Scientist: The target is an anti-anti-sigma factor from Amycolatopsis, with this sequence: MTALRAIWTTPDPRTLRGALSGDLDQVTGDDLLTELTAQLTPGLDDVRLDCGTLGHCDSYGLSILLMIARRVRASGANLHLDERPPELERLLHQTRTLDFLTARAPAE

The starting binder is this nanobody: QLQLVESGGGLVQAGGSMRLSCAASGTNNFLYIGWHRQAPGKQRELVAKIVVGFTLYDDSVKGRFTISRDNTKNTVYLQMNSLKVEDTAVYYCAALLDSDIDYDYWGQGTQVTVSS

How does it sit on the target?

Colleague: None of these binders has been made or tested, so every structure and outcome is a prediction. Numbering runs sequentially along each chain, without an antibody scheme.

The nanobody covers a mostly helical surface. In CDR1, L31 lies against target S59 and T95, and Y32 also meets T95. In CDR2, V51 touches target L66 and T97, V52 touches S59 and S63, F54 spreads over S63, L66, M67 and R70, and L56 rests on F100. Binder K49 hydrogen-bonds to the backbone of target T95 and the loop residue R96.

In CDR3, L96 lies against target Q94 and T95, and I101 against L91. Binder D98 hydrogen-bonds to target S59, and D104 forms a salt bridge with target R96.

Scientist: What happens with V51Q and D98T together?

Colleague: Predicted affinity is lower, so the starting design remains the incumbent. Glutamine brings a polar amide to where valine meets target L66 and T97, while threonine replaces the carboxylate that bonds to target S59. The variant cannot be placed reliably, and either swap could be responsible.

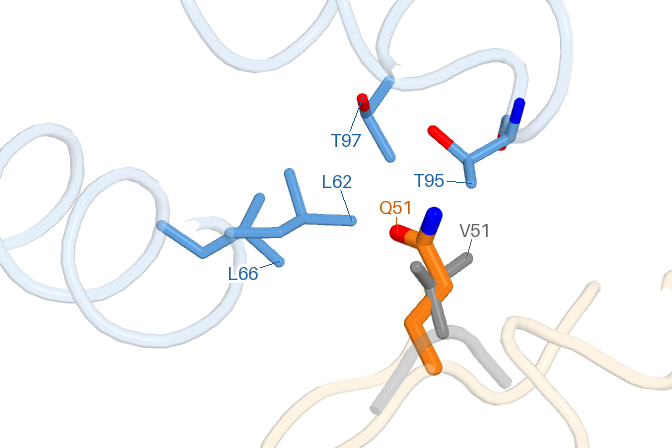
V51Q is overlaid on the earlier pose near target L62, L66, T95 and T97, with the old side chain gray, the new one orange and target residues blue. In every panel, a dashed line is a polar contact in that particular model; some don't hold up in repeat predictions, and the text doesn't count them.

Scientist: And L96I with D104E?

Colleague: Computed binding goes up, and this variant becomes the incumbent. Binder I96 keeps target Q94 but loses T95, and the longer E104 preserves the salt bridge with target R96. Elsewhere, the binder's framework residue L46 now touches R96, and its V51 reaches T95. The fit around the target's loop may be better, though neither swap can be credited alone.

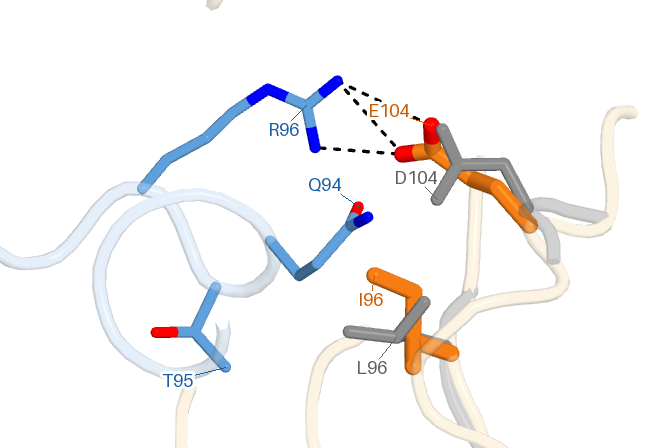
L96I and D104E are shown with target Q94, T95 and R96.

Scientist: How about F54L and D98Y?

Colleague: The pair is predicted to be severely damaging, and no dependable binding arrangement emerges. Leucine offers less surface than the ring lying across target S63, L66, M67 and R70. Tyrosine puts a bulky ring where a small acid bonds to target S59. Either could disturb the fit.

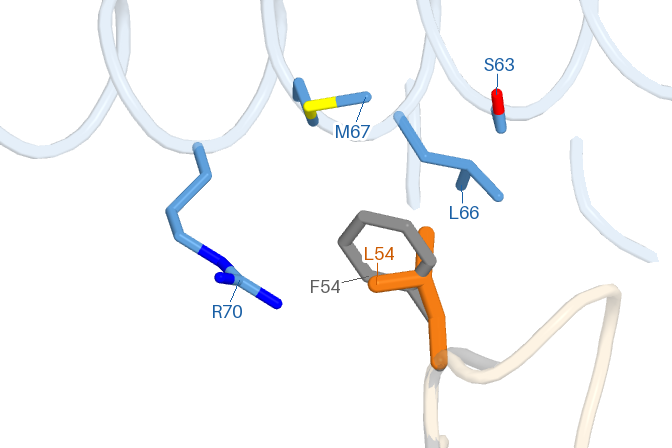
F54L is overlaid on the earlier pose beside target S63, L66, M67 and R70.

Scientist: What if D98Y comes with L56F?

Colleague: This variant is expected to be a much weaker binder, again with no clear placement. Phenylalanine enlarges the side chain resting on target F100, and the aspartate facing target S59 is gone. D98Y is common to this variant and the previous one, which makes it a suspect without isolating it.

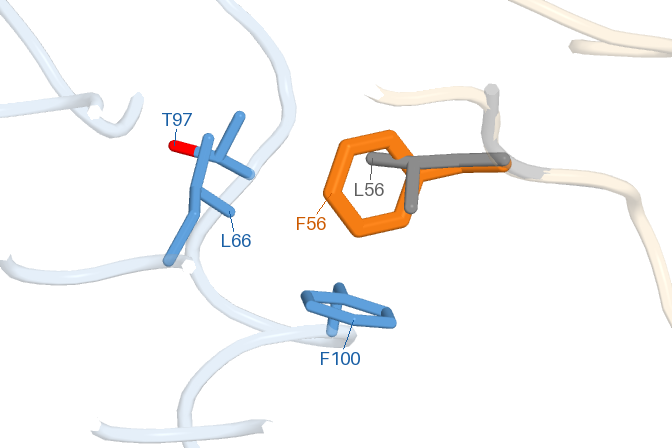
L56F is overlaid on the earlier pose beside target L66, T97 and F100.

Scientist: What does V51Q do by itself?

Colleague: It is predicted to weaken binding greatly. The incumbent's valine sits against target T95 and T97, whereas the glutamine variant has no trustworthy pose. I infer that this spot suits a compact nonpolar group, since a longer amide needs both room and hydrogen-bond partners.

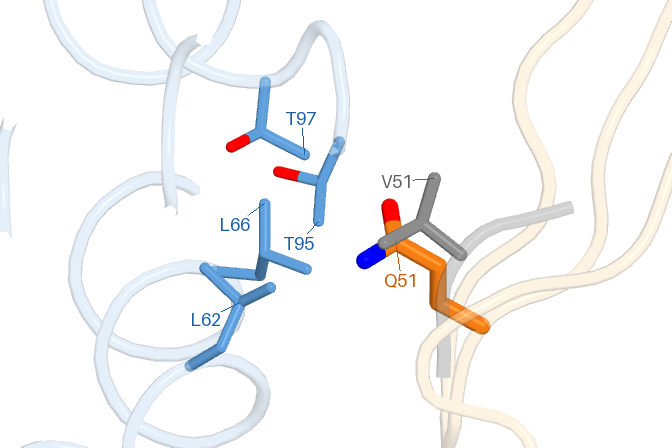
V51Q is shown with target L62, L66, T95 and T97.

Scientist: And L56M together with I96P?

Colleague: Computed binding goes down sharply, leaving the new contacts uncertain. Methionine is more flexible than the leucine against target F100. Proline replaces the isoleucine against target Q94, and it restricts the backbone and removes an amide hydrogen. That might reshape CDR3, but the effects cannot be separated.

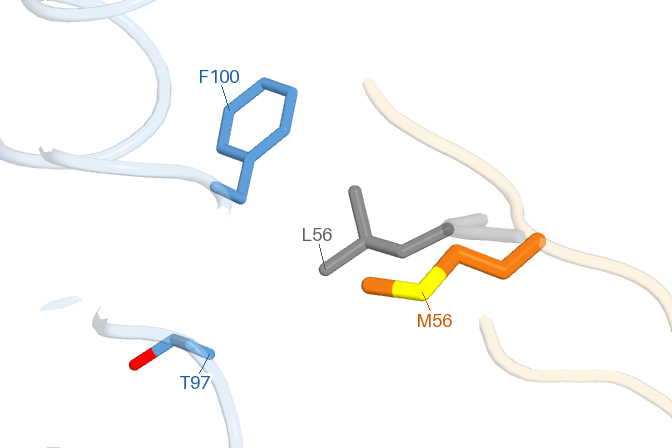
L56M is shown beside target T97 and F100.

Scientist: How does F54S fare?

Colleague: Predicted affinity is far lower, and the binder finds no convincing position. Serine is small and polar, so it could hardly cover the stretch of target S63, L66, M67 and R70 that phenylalanine does. Burying the nonpolar L66 and M67 is probably an important part of this interface.

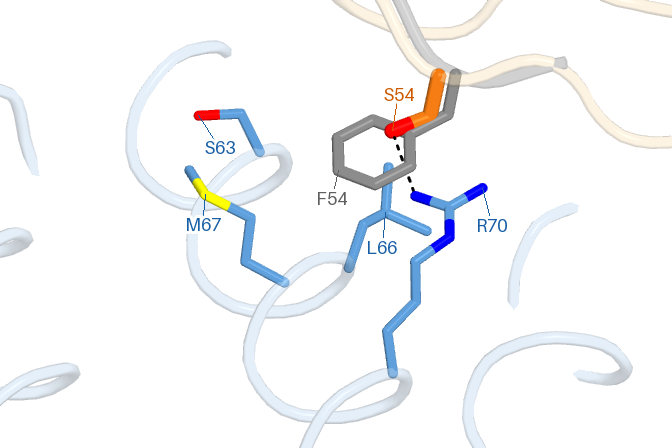
F54S is shown with target S63, L66, M67 and R70.

Scientist: What about D102I in CDR3?

Colleague: That swap is predicted to be damaging. In the incumbent, D102 forms a salt bridge with target R90, which uncharged isoleucine cannot do. Losing the charge pair is the likely reason, although the variant's pose is too uncertain to show it.

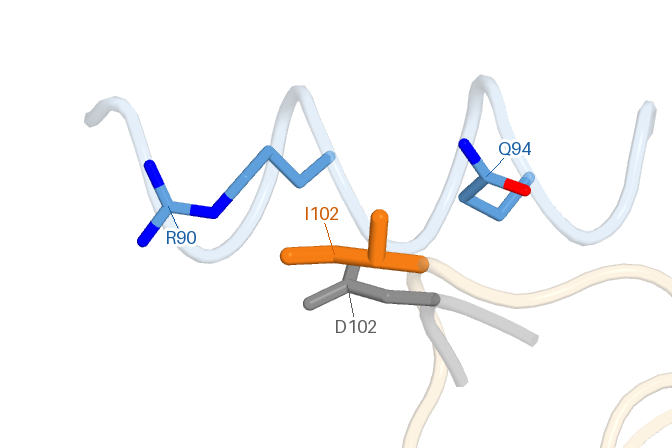
D102I is shown beside target R90 and Q94.

Scientist: And S99G, in the same loop?

Colleague: It is predicted to be advantageous, so G99 joins I96 and E104 in the incumbent. Neither serine nor glycine makes a lasting contact with the target, so contacts do not explain the gain. Glycine allows backbone angles that other residues disfavor, which might help the loop settle.

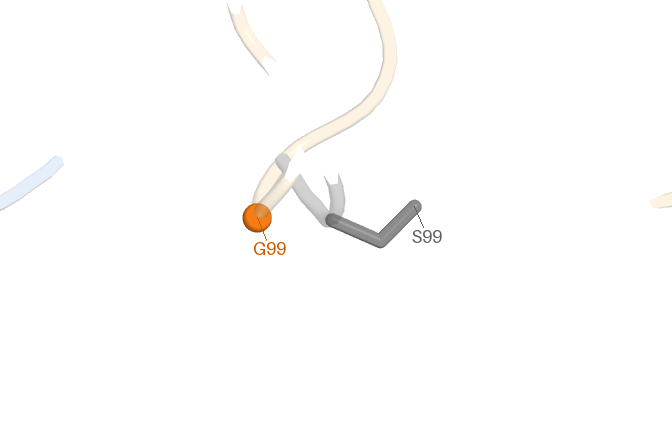
S99G is shown with no target residue close enough to be drawn.

Scientist: What comes of Y32L with E104Q?

Colleague: Together they are predicted to weaken binding substantially, and no reliable pose remains. Both affect partners of target R96. The incumbent's Y32 lies against it and T95, while E104 pairs with its charge. Leucine removes the ring and glutamine removes the negative charge, so either loss may matter.

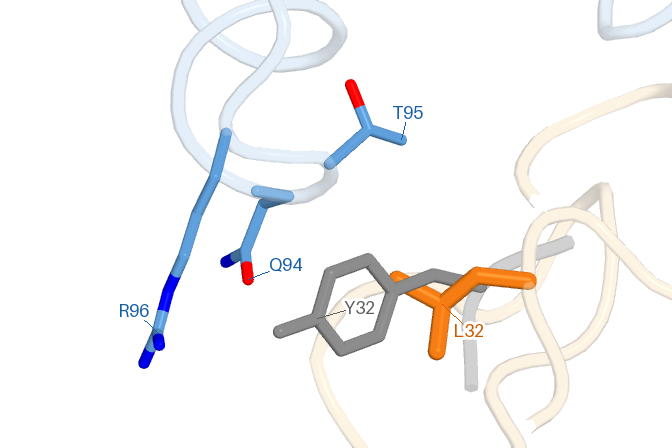
Y32L is shown with target Q94, T95 and R96.

Scientist: How about K49R?

Colleague: Predicted affinity is higher, and R49 is carried forward. Like the incumbent's lysine, arginine hydrogen-bonds to the backbone of target R96, though it loses the lysine's packing against that residue. Its guanidinium group may offer better hydrogen-bond geometry, but no added contact accounts for the gain.

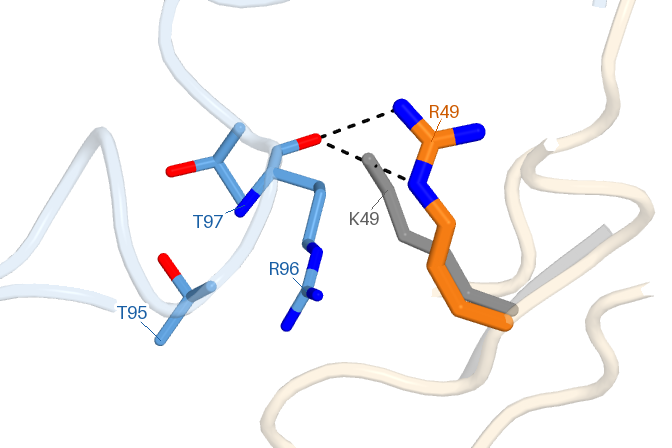
K49R is shown beside target T95, R96 and T97.

Scientist: And L31V with Y103K?

Colleague: This variant is expected to be a stronger binder and takes over as the incumbent. The smaller V31 keeps target T95 and gives up S59, while binder V52 gains contact with target L62. Binder position 103 has no persistent target contact as tyrosine or lysine. Trimming position 31 may let CDR2 settle closer, but an indirect effect of K103 is also possible.

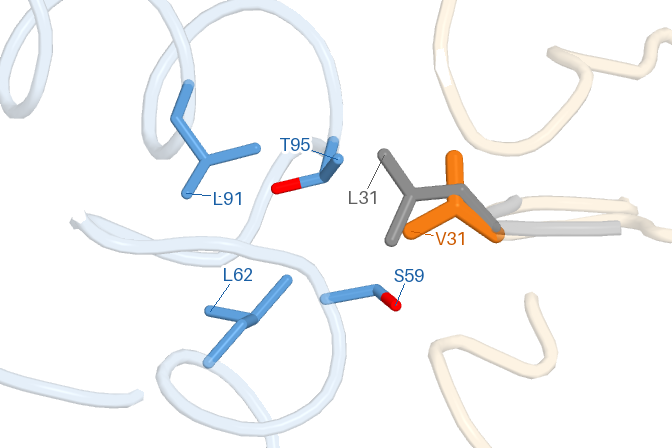
L31V is shown with target S59, L62, L91 and T95.

Scientist: What happens with V31L and E104D?

Colleague: Computed binding goes down a long way. Both swaps restore starting residues. L31 regains target S59 alongside T95, but D104 loses the salt bridge to target R96 and has no stable partner. Aspartate does make that bridge in the starting design, so its shorter reach may matter only in these altered surroundings. The leucine could contribute too.

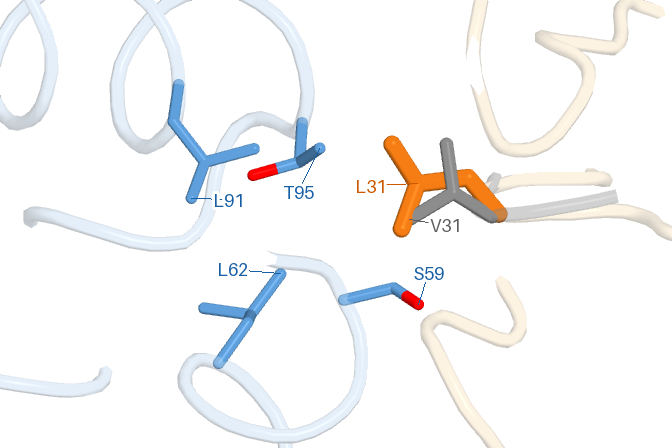
V31L is shown with target S59, L62, L91 and T95.

Scientist: How do Y32D and L56M fare together?

Colleague: They are predicted to be highly damaging, with no credible placement of the binder. Aspartate lacks the broad ring that rests on target T95 and R96, and methionine alters the contact with target F100. An acid near R96 might look attractive, but it does not rescue this combination.

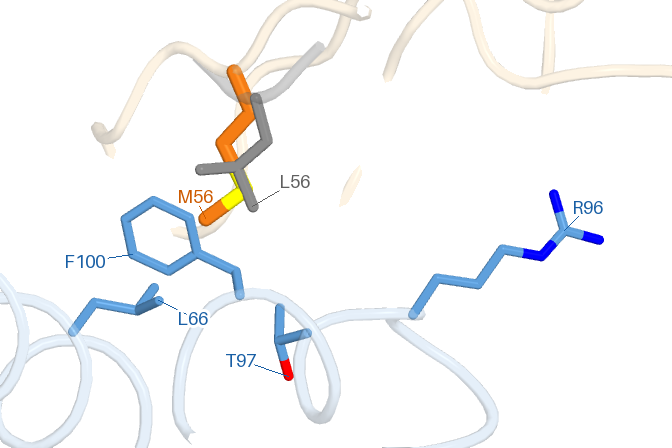
L56M is shown with target L66, R96, T97 and F100.

Scientist: What about R49Y with F54W?

Colleague: Predicted affinity is much lower, and the new contacts are unresolved. Tyrosine replaces the arginine bonded to the backbone of target R96, and tryptophan enlarges the ring on target L66, M67 and R70. A lost hydrogen bond, crowding or both could explain it.

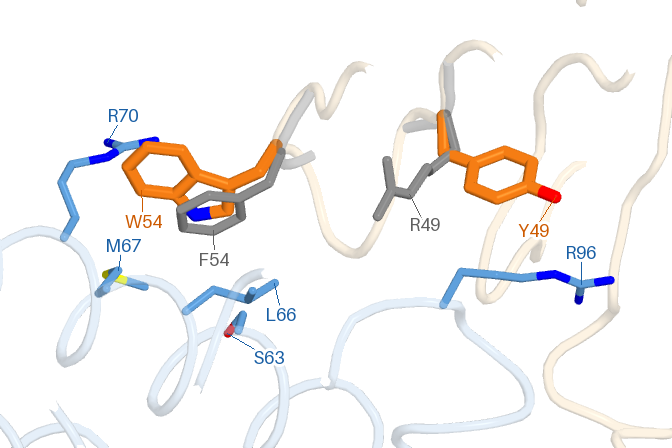
F54W and R49Y are overlaid on the earlier pose near target S63, L66, M67, R70 and R96.

Scientist: And Y32M alone?

Colleague: It is expected to give a far weaker binder. Methionine keeps target T95 but loses R96, and new packing between binder R49 and target R96 does not compensate. A flat aromatic ring can lie along an arginine side chain, so tyrosine's shape may be what counts. That also fits the variants carrying leucine or aspartate here.

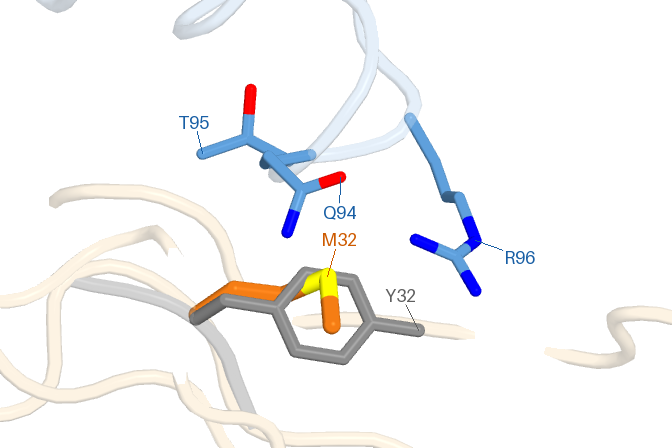
Y32M is shown with target Q94, T95 and R96.

Scientist: What do V52T and F54L do?

Colleague: They are predicted to weaken binding, so the incumbent stays. Threonine touches target S59, L62 and S63 just as valine does, but brings a hydroxyl near the nonpolar L62. Binder L54 keeps target L66 and R70 and trades M67 for F100. Either the added polarity or the missing ring could be the cost.

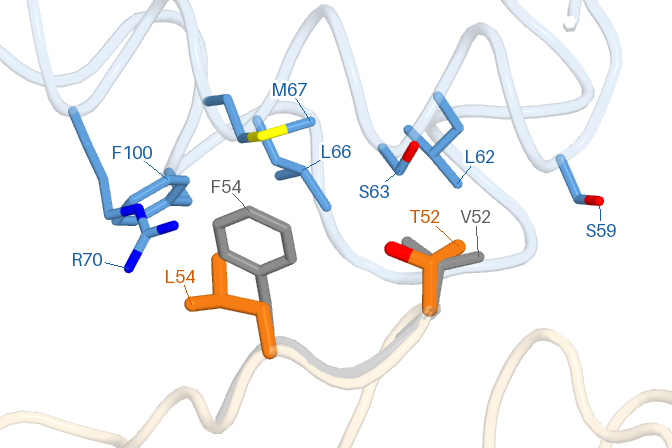
V52T and F54L are shown with target S59, L62, S63, L66, M67, R70 and F100.

Scientist: Which design comes out best overall?

Colleague: The one carrying L31V, K49R, L96I, S99G, Y103K and D104E. Its predicted binding is far stronger than the starting design's, and its interface is modelled with confidence.

Its sequence is: QLQLVESGGGLVQAGGSMRLSCAASGTNNFVYIGWHRQAPGKQRELVARIVVGFTLYDDSVKGRFTISRDNTKNTVYLQMNSLKVEDTAVYYCAAILDGDIDKEYWGQGTQVTVSS

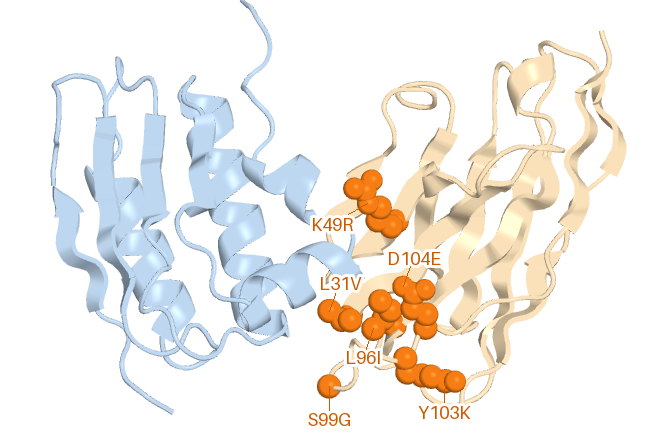
The whole final complex has the target in pale blue and the binder in pale orange, with side chains that differ from the start as orange spheres.

Scientist: So what does this target want from a binder?

Colleague: The predictions favor nonpolar CDR2 side chains of the right size against its helices. That means phenylalanine at binder position 54 over target L66, M67 and R70, compact valines at 51 against T97 and at 52 against S59, L62 and S63, and leucine at 56 against F100.

They also favor surrounding target R96, with the binder's Y32 ring and L46 against it, R49 bonded to its backbone and E104 paired with its charge. In CDR3, D102 pairs with target R90 and D98 bonds to target S59, while I96 and I101 cover target Q94. Glycine is favored at binder position 99 without a steady contact of its own. The support for V31, I96, K103 and E104 comes only from paired swaps.

The clearest things to avoid, by these predictions, are a long polar side chain at binder position 51, a small polar one at 54, and loss of the ring at 32 or the acid at 102. Tyrosine at 49 or 98, proline at 96 and tryptophan at 54 also look risky, although each appears only alongside another swap.